Biochemist: The target is a CBS domain-containing protein from Oligoflexus: MKISEMMTQETVLMSPETNIRTACEIMRDSDIGFIPVTDGEKILGAVTDRDIATRGIANGMNPDETPVQDVMSRDIVFIYEDQDELEAARLMQVKQIRRLVVLNRDKRLVGILSLCDLSSHARDHALAGEILESMLDHTDRPSTHQL

The starting antibody Fv, numbered sequentially along each chain, is: VH: QVQLPESGPRLVKPSETLSLTCSVSGESINGRFVYWTWIRQHPGKGLEWIGNIRRRGTTHYSPSLKTRLTISIDTSKNQFYLRLNSATAADTAVYYCARNGGPKGLIFGNYRAMDVWGQGTTVTVSS VL: DIVMTQSPLSLPVTPGEPASISCRSSQSLLLPDGYTGLDWYLQKPGQSPQLLIYLVSNRASGVPDRFSGSGSGTYFTLKISRVEAEDVGVYYCMQSRQRPYTFGQGTKVEIK

Here is the predicted structure of the unmutated complex.
């Protein structure tokens, strides 16, 4: 099954200049904790409510003056919409993450793929079980931010 | 395909309540990122934004109508509603409901566009 | 309230020729996050309005590339590079910078 057939298509995006107060307001009003950051053409990174708390607030940054690009994670994990569920599962297992940014071949964001999307739409429910078992078998948490 | 038919009485007497229903099909009204919107168009005039509502009942109203206006939502029926109390002839208009969301599924910050409109229903306020 | 002013209000056109509509706002439409909340809608005769251009310059799905939008701050332009008979109707600009969202008066485009 192709990623385009199972992904969440509605996606909130923000510019790198958006300050972290505004980012938090968007997160609150949209009921989300993860927002890809784009310059209009390419994905530059992603920012989470955890990033804002741990990198922004904990470091004493001014929420009205600090842009999300100063606290975001630049090392995003993505997949193309025309790849399949096995490739998505591999990336989630290897990177120990539960979400992938989905791009088209022009590298524009077209959606988000979650582990829940995989488990609910995959033709092979055993695949979702293998991903969960892989995550449970790893005693160490990933040192990178989860998406 | 998302469709937004409006329904309700075409004639309303002065001082009575104008009540309309927007029935949403092709999409759940319980969407996380969408505001469900009412707009009206007076005879021979332009468009006027009335207000909106989202899935958990948060509303925003035009200040000019706020004292008479109630917008409500019923997610179990996939419908949202307009009530405008104390109707006058000035409320005669074509009423539209619209989906205020992200074109092509992309939502840029707090920005939303009215990317799907209903067909409109004419309401006349007259004795 | 942000006042939106369109010019011209009536625009007779000859098919095949270009057309241009301007829209001015009483204050800047730049949102705090860097986006500019200016859209264009087309209402064809007997139809509901439809989204034509969003965020100043982005064409909505199914909108031909002869339509283009531009502008910034308080001044915006919609252009049709070659008008076709199907382009007749009333064009509205709308701001979504702040509530209440407000429309221009409309520009009626018709074949002369």
């Amino acid at each position: 099954m192709k990623i385009s057939e199972m992904m969440t298509q509605e996606t909130v995006l923000m510019s790198p200049e958006t300050n972290i107060r505004t980012a938090c307001e968007i997160m609150r009003d949209s009921d989300i904790g993860f927002i890809p950051v784009t310059d209009g053409e390419k994905i530059l990174g992603a920012v989470t409510d955890r990033d804002i708390a741990t990198r922004g607030i904990a470091n004493g940054m001014n929420p009205d003056e600090t842009p999300v690009q100063d606290v975001m994670s630049r090392d995003i994990v993505f997949i193309y919409e025309d790849q399949d569920e096995l490739e998505a599962a591999r990336l989630m297992q290897v990177k120990q993450i539960r979400r992938l940014v989905v791009l088209n071949r022009d590298k524009r964001l077209v959606g988000i793929l979650s582990l829940c999307d995989l488990s609910s739409h995959a033709r092979d429910h055993a695949l979702a079980g293998e991903i969960l078992e892989s995550m449970l078998d790893h005693t160490d948490r990933p040192s990178t931010h989860q998406l | 395909q998302v469709q937004l038919p409006e329904s309700g009485p075409r004639l309303v007497k002065p001082s009575e309540t104008l009540s309309l229903t927007c029935s949403v099909s092709g999409e759940s009204i319980n969407g996380r990122f969408v505001y469900w919107t009412w707009i009206r168009q007076h005879p021979g005039k332009g468009l006027e934004w009335i207000g909106n509502i989202r899935r958990r009942g948060t509303t925003h109203y035009s200040p000019s109508l706020k004292t008479r206006l109630t917008i409500s939502i019923d997610t179990s029926k996939n419908q949202f509603y307009l009530r405008l109390n104390s109707a006058t002839a000035a409320d005669t208009a074509v009423y539209y409901c619209a989906r205020n969301g992200g074109p092509k599924g992309l939502i840029f910050g707090n920005y939303r566009a009215m990317d799907v409109w209903g067909q409109g229903t004419t309401v006349t306020v007259s004795s | 309230d942000i006042v939106m002013t369109q010019s011209p209000l009536s625009l007779p056109v000859t098919p095949g020729e270009p057309a241009s509509i301007s829209c001015r706002s009483s204050q800047s439409l730049l949102l705090p996050d860097g986006y500019t909340g200016l859209d264009w809608y087309l209402q064809k005769p007997g139809q509901s309005p439809q989204l034509l251009i969003y965020l100043v310059s982005n064409r909505a799905s199914g909108v031909p590339d002869r339509f283009s939008g531009s502008g910034s701050g308080t001044y915006f332009t919609l252009k049709i590079s070659r008008v076709e008979a199907e382009d007749v109707g009333v064009y509205y600009c709308m701001q979504s910078r702040q509530r209440p969202y407000t429309f221009g008066q409309g520009t009626k485009v018709e074949i002369k």

Structural biologist: Every structure and outcome here is computed rather than measured.

Biochemist: VH Gly105, in CDR-H3, shares a backbone hydrogen bond with target Thr11. Which way does binding move with glycine 105 to lysine?

Structural biologist: Predicted binding deteriorates sharply, with no reliable pose. Lysine may not suit the loop as it sits here, though the contacts don't say why.

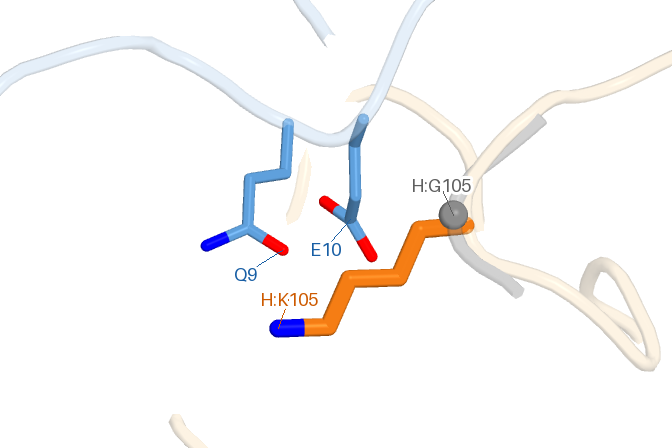
VH glycine 105 to lysine, with the old residue gray, the new orange, and target Gln9 and Glu10 blue. Dashes in these pictures mark polar contacts in a single prediction; the text follows the consensus of the predictions, so the two can differ.

Biochemist: VH Phe33 rests against target Glu10, Val12, Ser30 and Ile32. What does phenylalanine 33 to lysine do?

Structural biologist: It badly erodes predicted binding, leaving the pose uncertain. A flexible, charged chain probably cannot replace a ring on this partly hydrophobic patch.

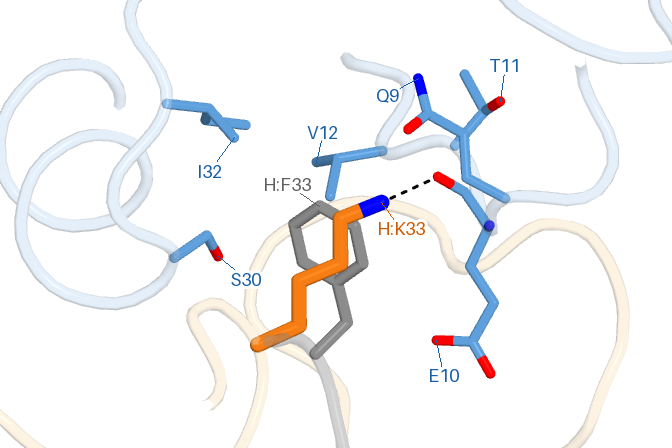
VH phenylalanine 33 to lysine, beside target Glu10, Val12, Ser30 and Ile32.

Biochemist: Next come VH phenylalanine 33 to asparagine, isoleucine 107 to asparagine and arginine 112 to threonine. Ile107 pairs backbones with target Thr11 and Leu13 and touches Val12, while Arg112 grazes target Ser30. Upgrade or downgrade?

Structural biologist: A predicted downgrade, without a dependable pose. Losing two hydrophobic side chains could explain it, but no mutation is isolated.

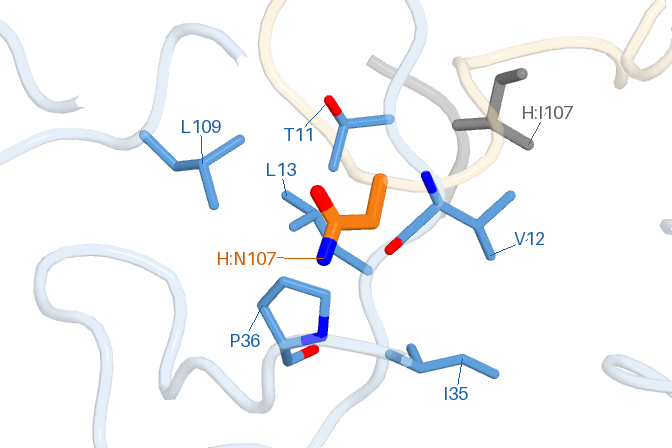
VH isoleucine 107 to asparagine, overlaid on the earlier pose near target Thr11, Val12 and Leu13.

Biochemist: Would you order VH arginine 32 to tyrosine, arginine 99 to asparagine and glycine 109 to leucine? Arg32 contacts target Ser30 and Asp31, Arg99 salt-bridges target Glu10, and Gly109 pairs backbones with target Leu13.

Structural biologist: No, expected binding drops steeply. No trustworthy pose emerges, so I can't apportion blame.

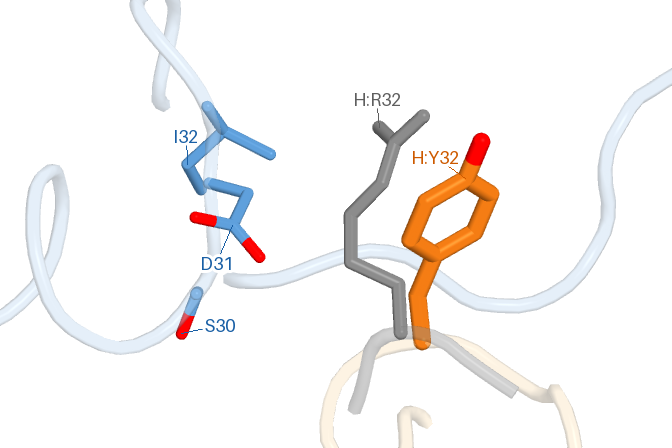
VH arginine 32 to tyrosine, overlaid on the earlier pose near target Ser30 and Asp31.

Biochemist: Take VH arginine 54 to alanine, isoleucine 107 to serine and glycine 109 to alanine. Arg54 hydrogen-bonds to target Asp29's backbone. True or false: affinity rises.

Structural biologist: False; predicted affinity falls a long way, and the placement is unclear. Removing that bond and hydrophobic bulk together may be responsible.

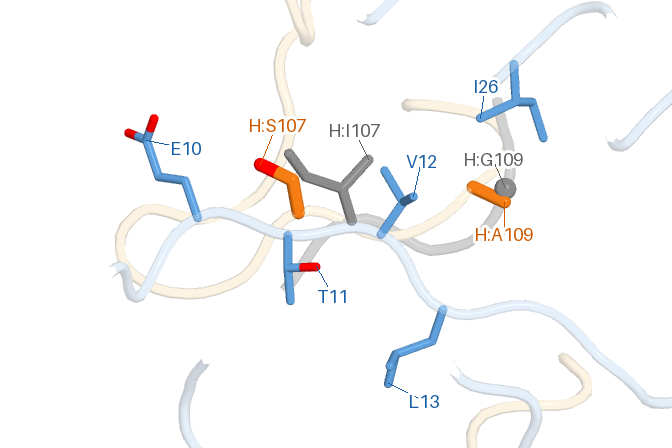
VH isoleucine 107 to serine and glycine 109 to alanine, near target Val12, Leu13 and Ile26.

Biochemist: True or false: VH isoleucine 107 to methionine, along the target's Thr11 to Leu13 strand, binds less tightly.

Structural biologist: False; modelled binding is roughly equal, so the start remains our reference. Methionine keeps the contacts and also reaches target Glu10. The backbone pairing probably matters more than side-chain shape.

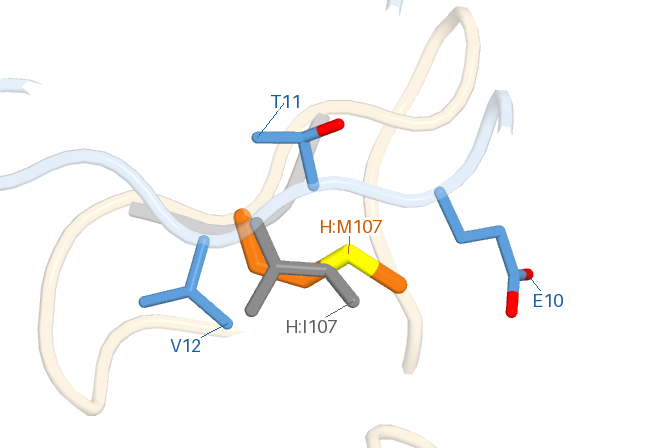
VH isoleucine 107 to methionine, beside target Glu10, Thr11 and Val12.

Biochemist: Which direction for VH glycine 109 to glutamate, where the backbone pairs with target Leu13?

Structural biologist: Predicted binding improves, making this the reference. Glutamate keeps the pairing and hydrogen-bonds to target Thr18, plausibly adding an anchor. The pose also shifts: VH Arg32 and Arg54 gain hydrogen bonds to target Ser30, while VH Arg99 loses its salt bridge, VH Ile107 its packing against target Val12, and VL Asp33 its bond to target Ser15.

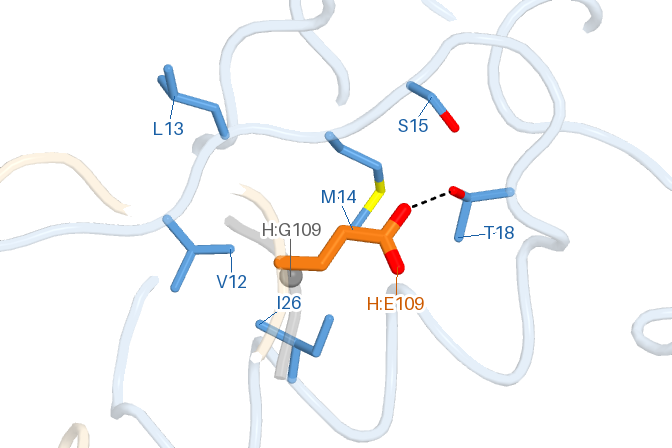
VH glycine 109 to glutamate, near target Leu13, Met14, Ser15 and Thr18.

Biochemist: Now VH glycine 105 to lysine, leucine 106 to isoleucine and isoleucine 107 to valine. Gly105 only skims target Gln9 to Thr11, Leu106 contacts target Leu109 and Val110, and Ile107 holds the strand pairing. How does binding change?

Structural biologist: The trio boosts predicted binding and joins the reference. Lys105 lies against target Gln9 and Glu10 and pairs with Thr11, Ile106 adds packing against target Thr11 and Leu13, and Val107 keeps its pairing. Lysine alone hurt earlier, so its effect seems to depend on the shifted pose or its neighbors.

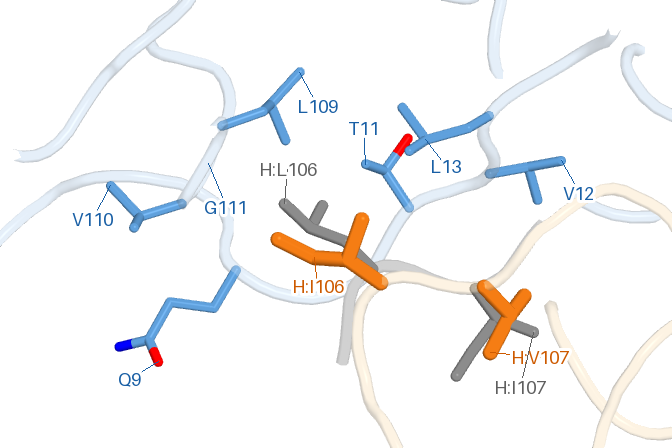
VH leucine 106 to isoleucine and isoleucine 107 to valine, near target Thr11, Leu13, Leu109 and Val110.

Biochemist: This candidate has VH phenylalanine 33 to glycine, threonine 58 to serine and phenylalanine 108 to valine. Phe33 covers target Glu10 to Val12 and Ser30. Thr58 touches target Glu25 and hydrogen-bonds to Arg28 and Asp29. Phe108 covers target Leu13 to Ser15. Upgrade or downgrade?

Structural biologist: A large predicted downgrade, with no convincing pose. Stripping two rings probably sacrifices too much packing.

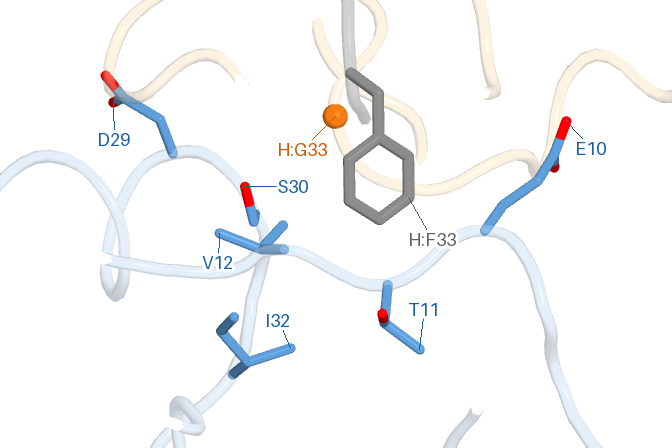
VH phenylalanine 33 to glycine, beside target Glu10, Val12 and Ser30.

Biochemist: Should I order VH arginine 32 to asparagine, threonine 58 to lysine and glutamate 109 to threonine? Arg32 hydrogen-bonds to target Ser30 and Asp31, Thr58 to target Arg28 and Asp29, and Glu109 to target Leu13, Ser15 and Thr18.

Structural biologist: No, computed binding is far worse and the pose unresolved. Several hydrogen bonds are at risk, and lysine might repel target Arg28.

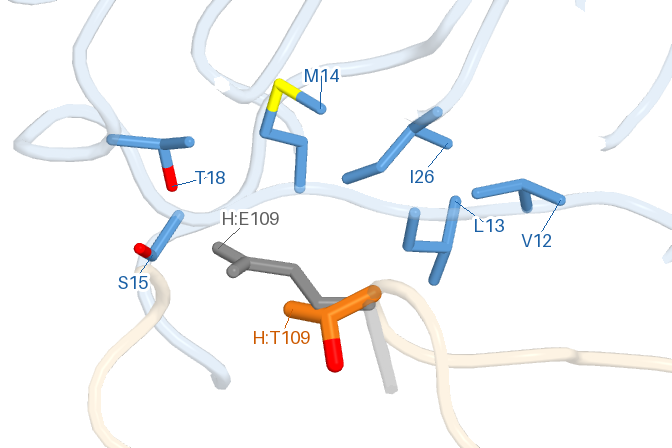
VH glutamate 109 to threonine, near target Leu13, Ser15 and Thr18.

Biochemist: Consider VH phenylalanine 33 to tyrosine, lysine 105 to arginine and isoleucine 106 to leucine. All three current residues contact target Thr11 and its neighbors. True or false: affinity rises.

Structural biologist: False; predicted affinity goes down. Tyr33 and Leu106 gain hydrogen bonds to the target backbone, but Arg105 loses the pairing with target Thr11, and Leu106 the packing against target Leu13. Those losses, with others at VH Arg32 and Glu109, may outweigh the gains.

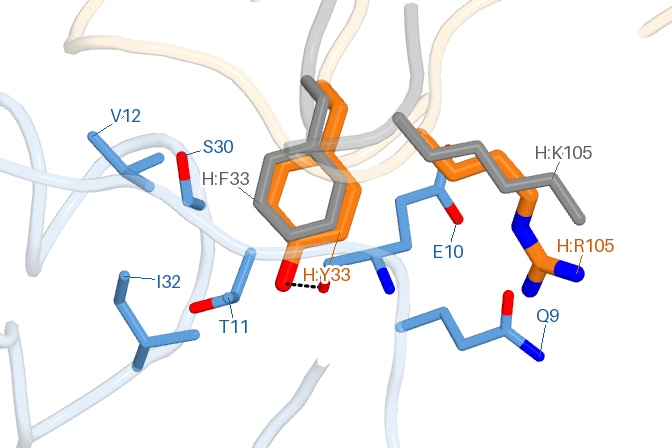
VH phenylalanine 33 to tyrosine and lysine 105 to arginine, near target Gln9, Glu10 and Thr11.

Biochemist: Next are VH asparagine 110 to aspartate, VL proline 32 to valine and VL aspartate 33 to arginine. Asn110 has no lasting contact, Pro32 touches target Ser15 and pairs backbones with Gly40, and Asp33 brushes target Leu13, Thr38 and Gly40. True or false: this binds less tightly.

Structural biologist: False; it is predicted to bind more tightly and becomes the reference. VL Val32 meets target Asp39 and Gly40, while VL Arg33 salt-bridges target Glu41 despite the nearby positive Arg108. VH Asp110 stays unengaged. Elsewhere, VH Val107 gains contact with target Val12, while VH Thr58 and Arg112 each lose one. The new charge pair may help, but it isn't tested alone.

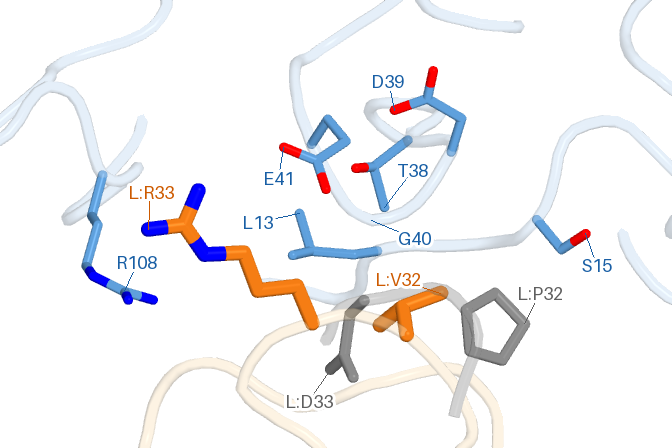
VL proline 32 to valine and aspartate 33 to arginine, near target Asp39, Gly40, Glu41 and Arg108.

Biochemist: VL Gly34 makes no consistent contact. Which way does glycine 34 to aspartate move binding?

Structural biologist: Neither way in the prediction, so the reference stands. Aspartate salt-bridges target Arg108, but the cost of shedding water may cancel that gain.

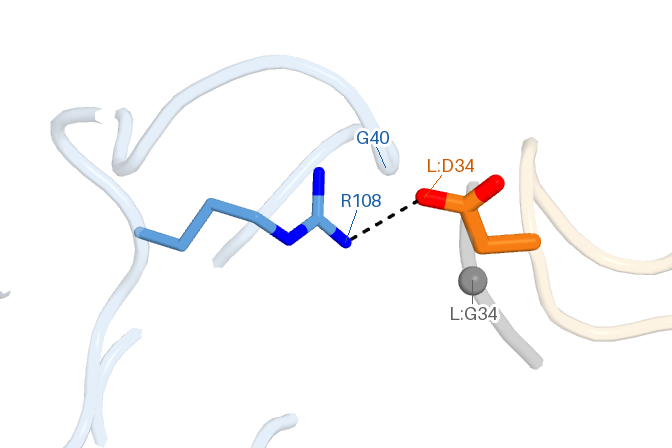
VL glycine 34 to aspartate, beside target Gly40 and Arg108.

Biochemist: VH Phe108 lies across target Leu13, Met14 and Ser15. What does phenylalanine 108 to serine do?

Structural biologist: It severely erodes predicted binding. Serine scarcely reaches target Leu13, and VH Glu109 loses its bond to target Ser15 and its packing against Thr18. The ring probably both buries surface and steadies its neighbor.

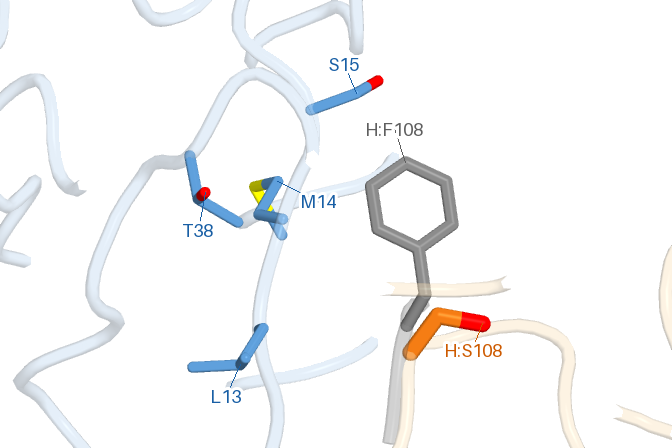
VH phenylalanine 108 to serine, beside target Leu13, Met14 and Ser15.

Biochemist: Which design is best overall?

Structural biologist: The one carrying VH Lys105, Ile106, Val107, Glu109 and Asp110 with VL Val32 and Arg33. Its interface is confidently modelled, and its predicted binding is far better than the start's: VH: QVQLPESGPRLVKPSETLSLTCSVSGESINGRFVYWTWIRQHPGKGLEWIGNIRRRGTTHYSPSLKTRLTISIDTSKNQFYLRLNSATAADTAVYYCARNGGPKKIVFEDYRAMDVWGQGTTVTVSS VL: DIVMTQSPLSLPVTPGEPASISCRSSQSLLLVRGYTGLDWYLQKPGQSPQLLIYLVSNRASGVPDRFSGSGSGTYFTLKISRVEAEDVGVYYCMQSRQRPYTFGQGTKVEIK

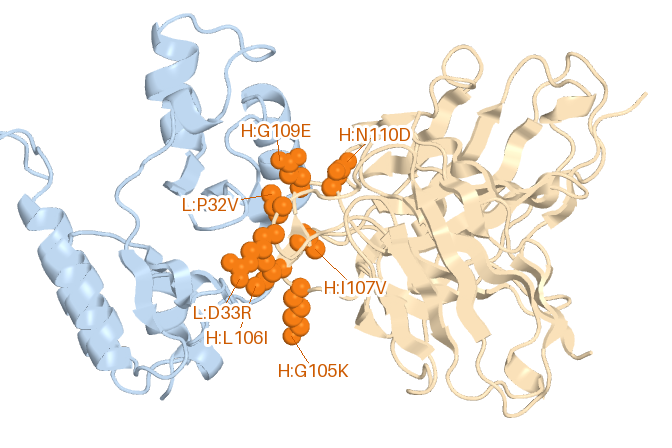
The final complex, with the target pale blue, the binder pale orange and changed side chains as orange spheres.

Biochemist: So what does this target want?

Structural biologist: The predictions favor a CDR-H3 that pairs backbones with target Thr11 and Leu13, with hydrophobic side chains at VH 106 and 107, phenylalanine at 108, and glutamate at 109 reaching target Thr18. They favor keeping VH Phe33 over target Val12, and VH Arg32, Arg54, Arg55, Arg56 and Thr58 around the target's acidic Asp29 to Asp31 stretch, though those polar residues are never tested singly. A positive VL 33 near target Glu41 also appears suitable.

They disfavor swapping either phenylalanine for something small or charged. An extra hydrogen bond or salt bridge need not improve predicted binding, and lysine at VH 105 is favored only alongside the other loop mutations.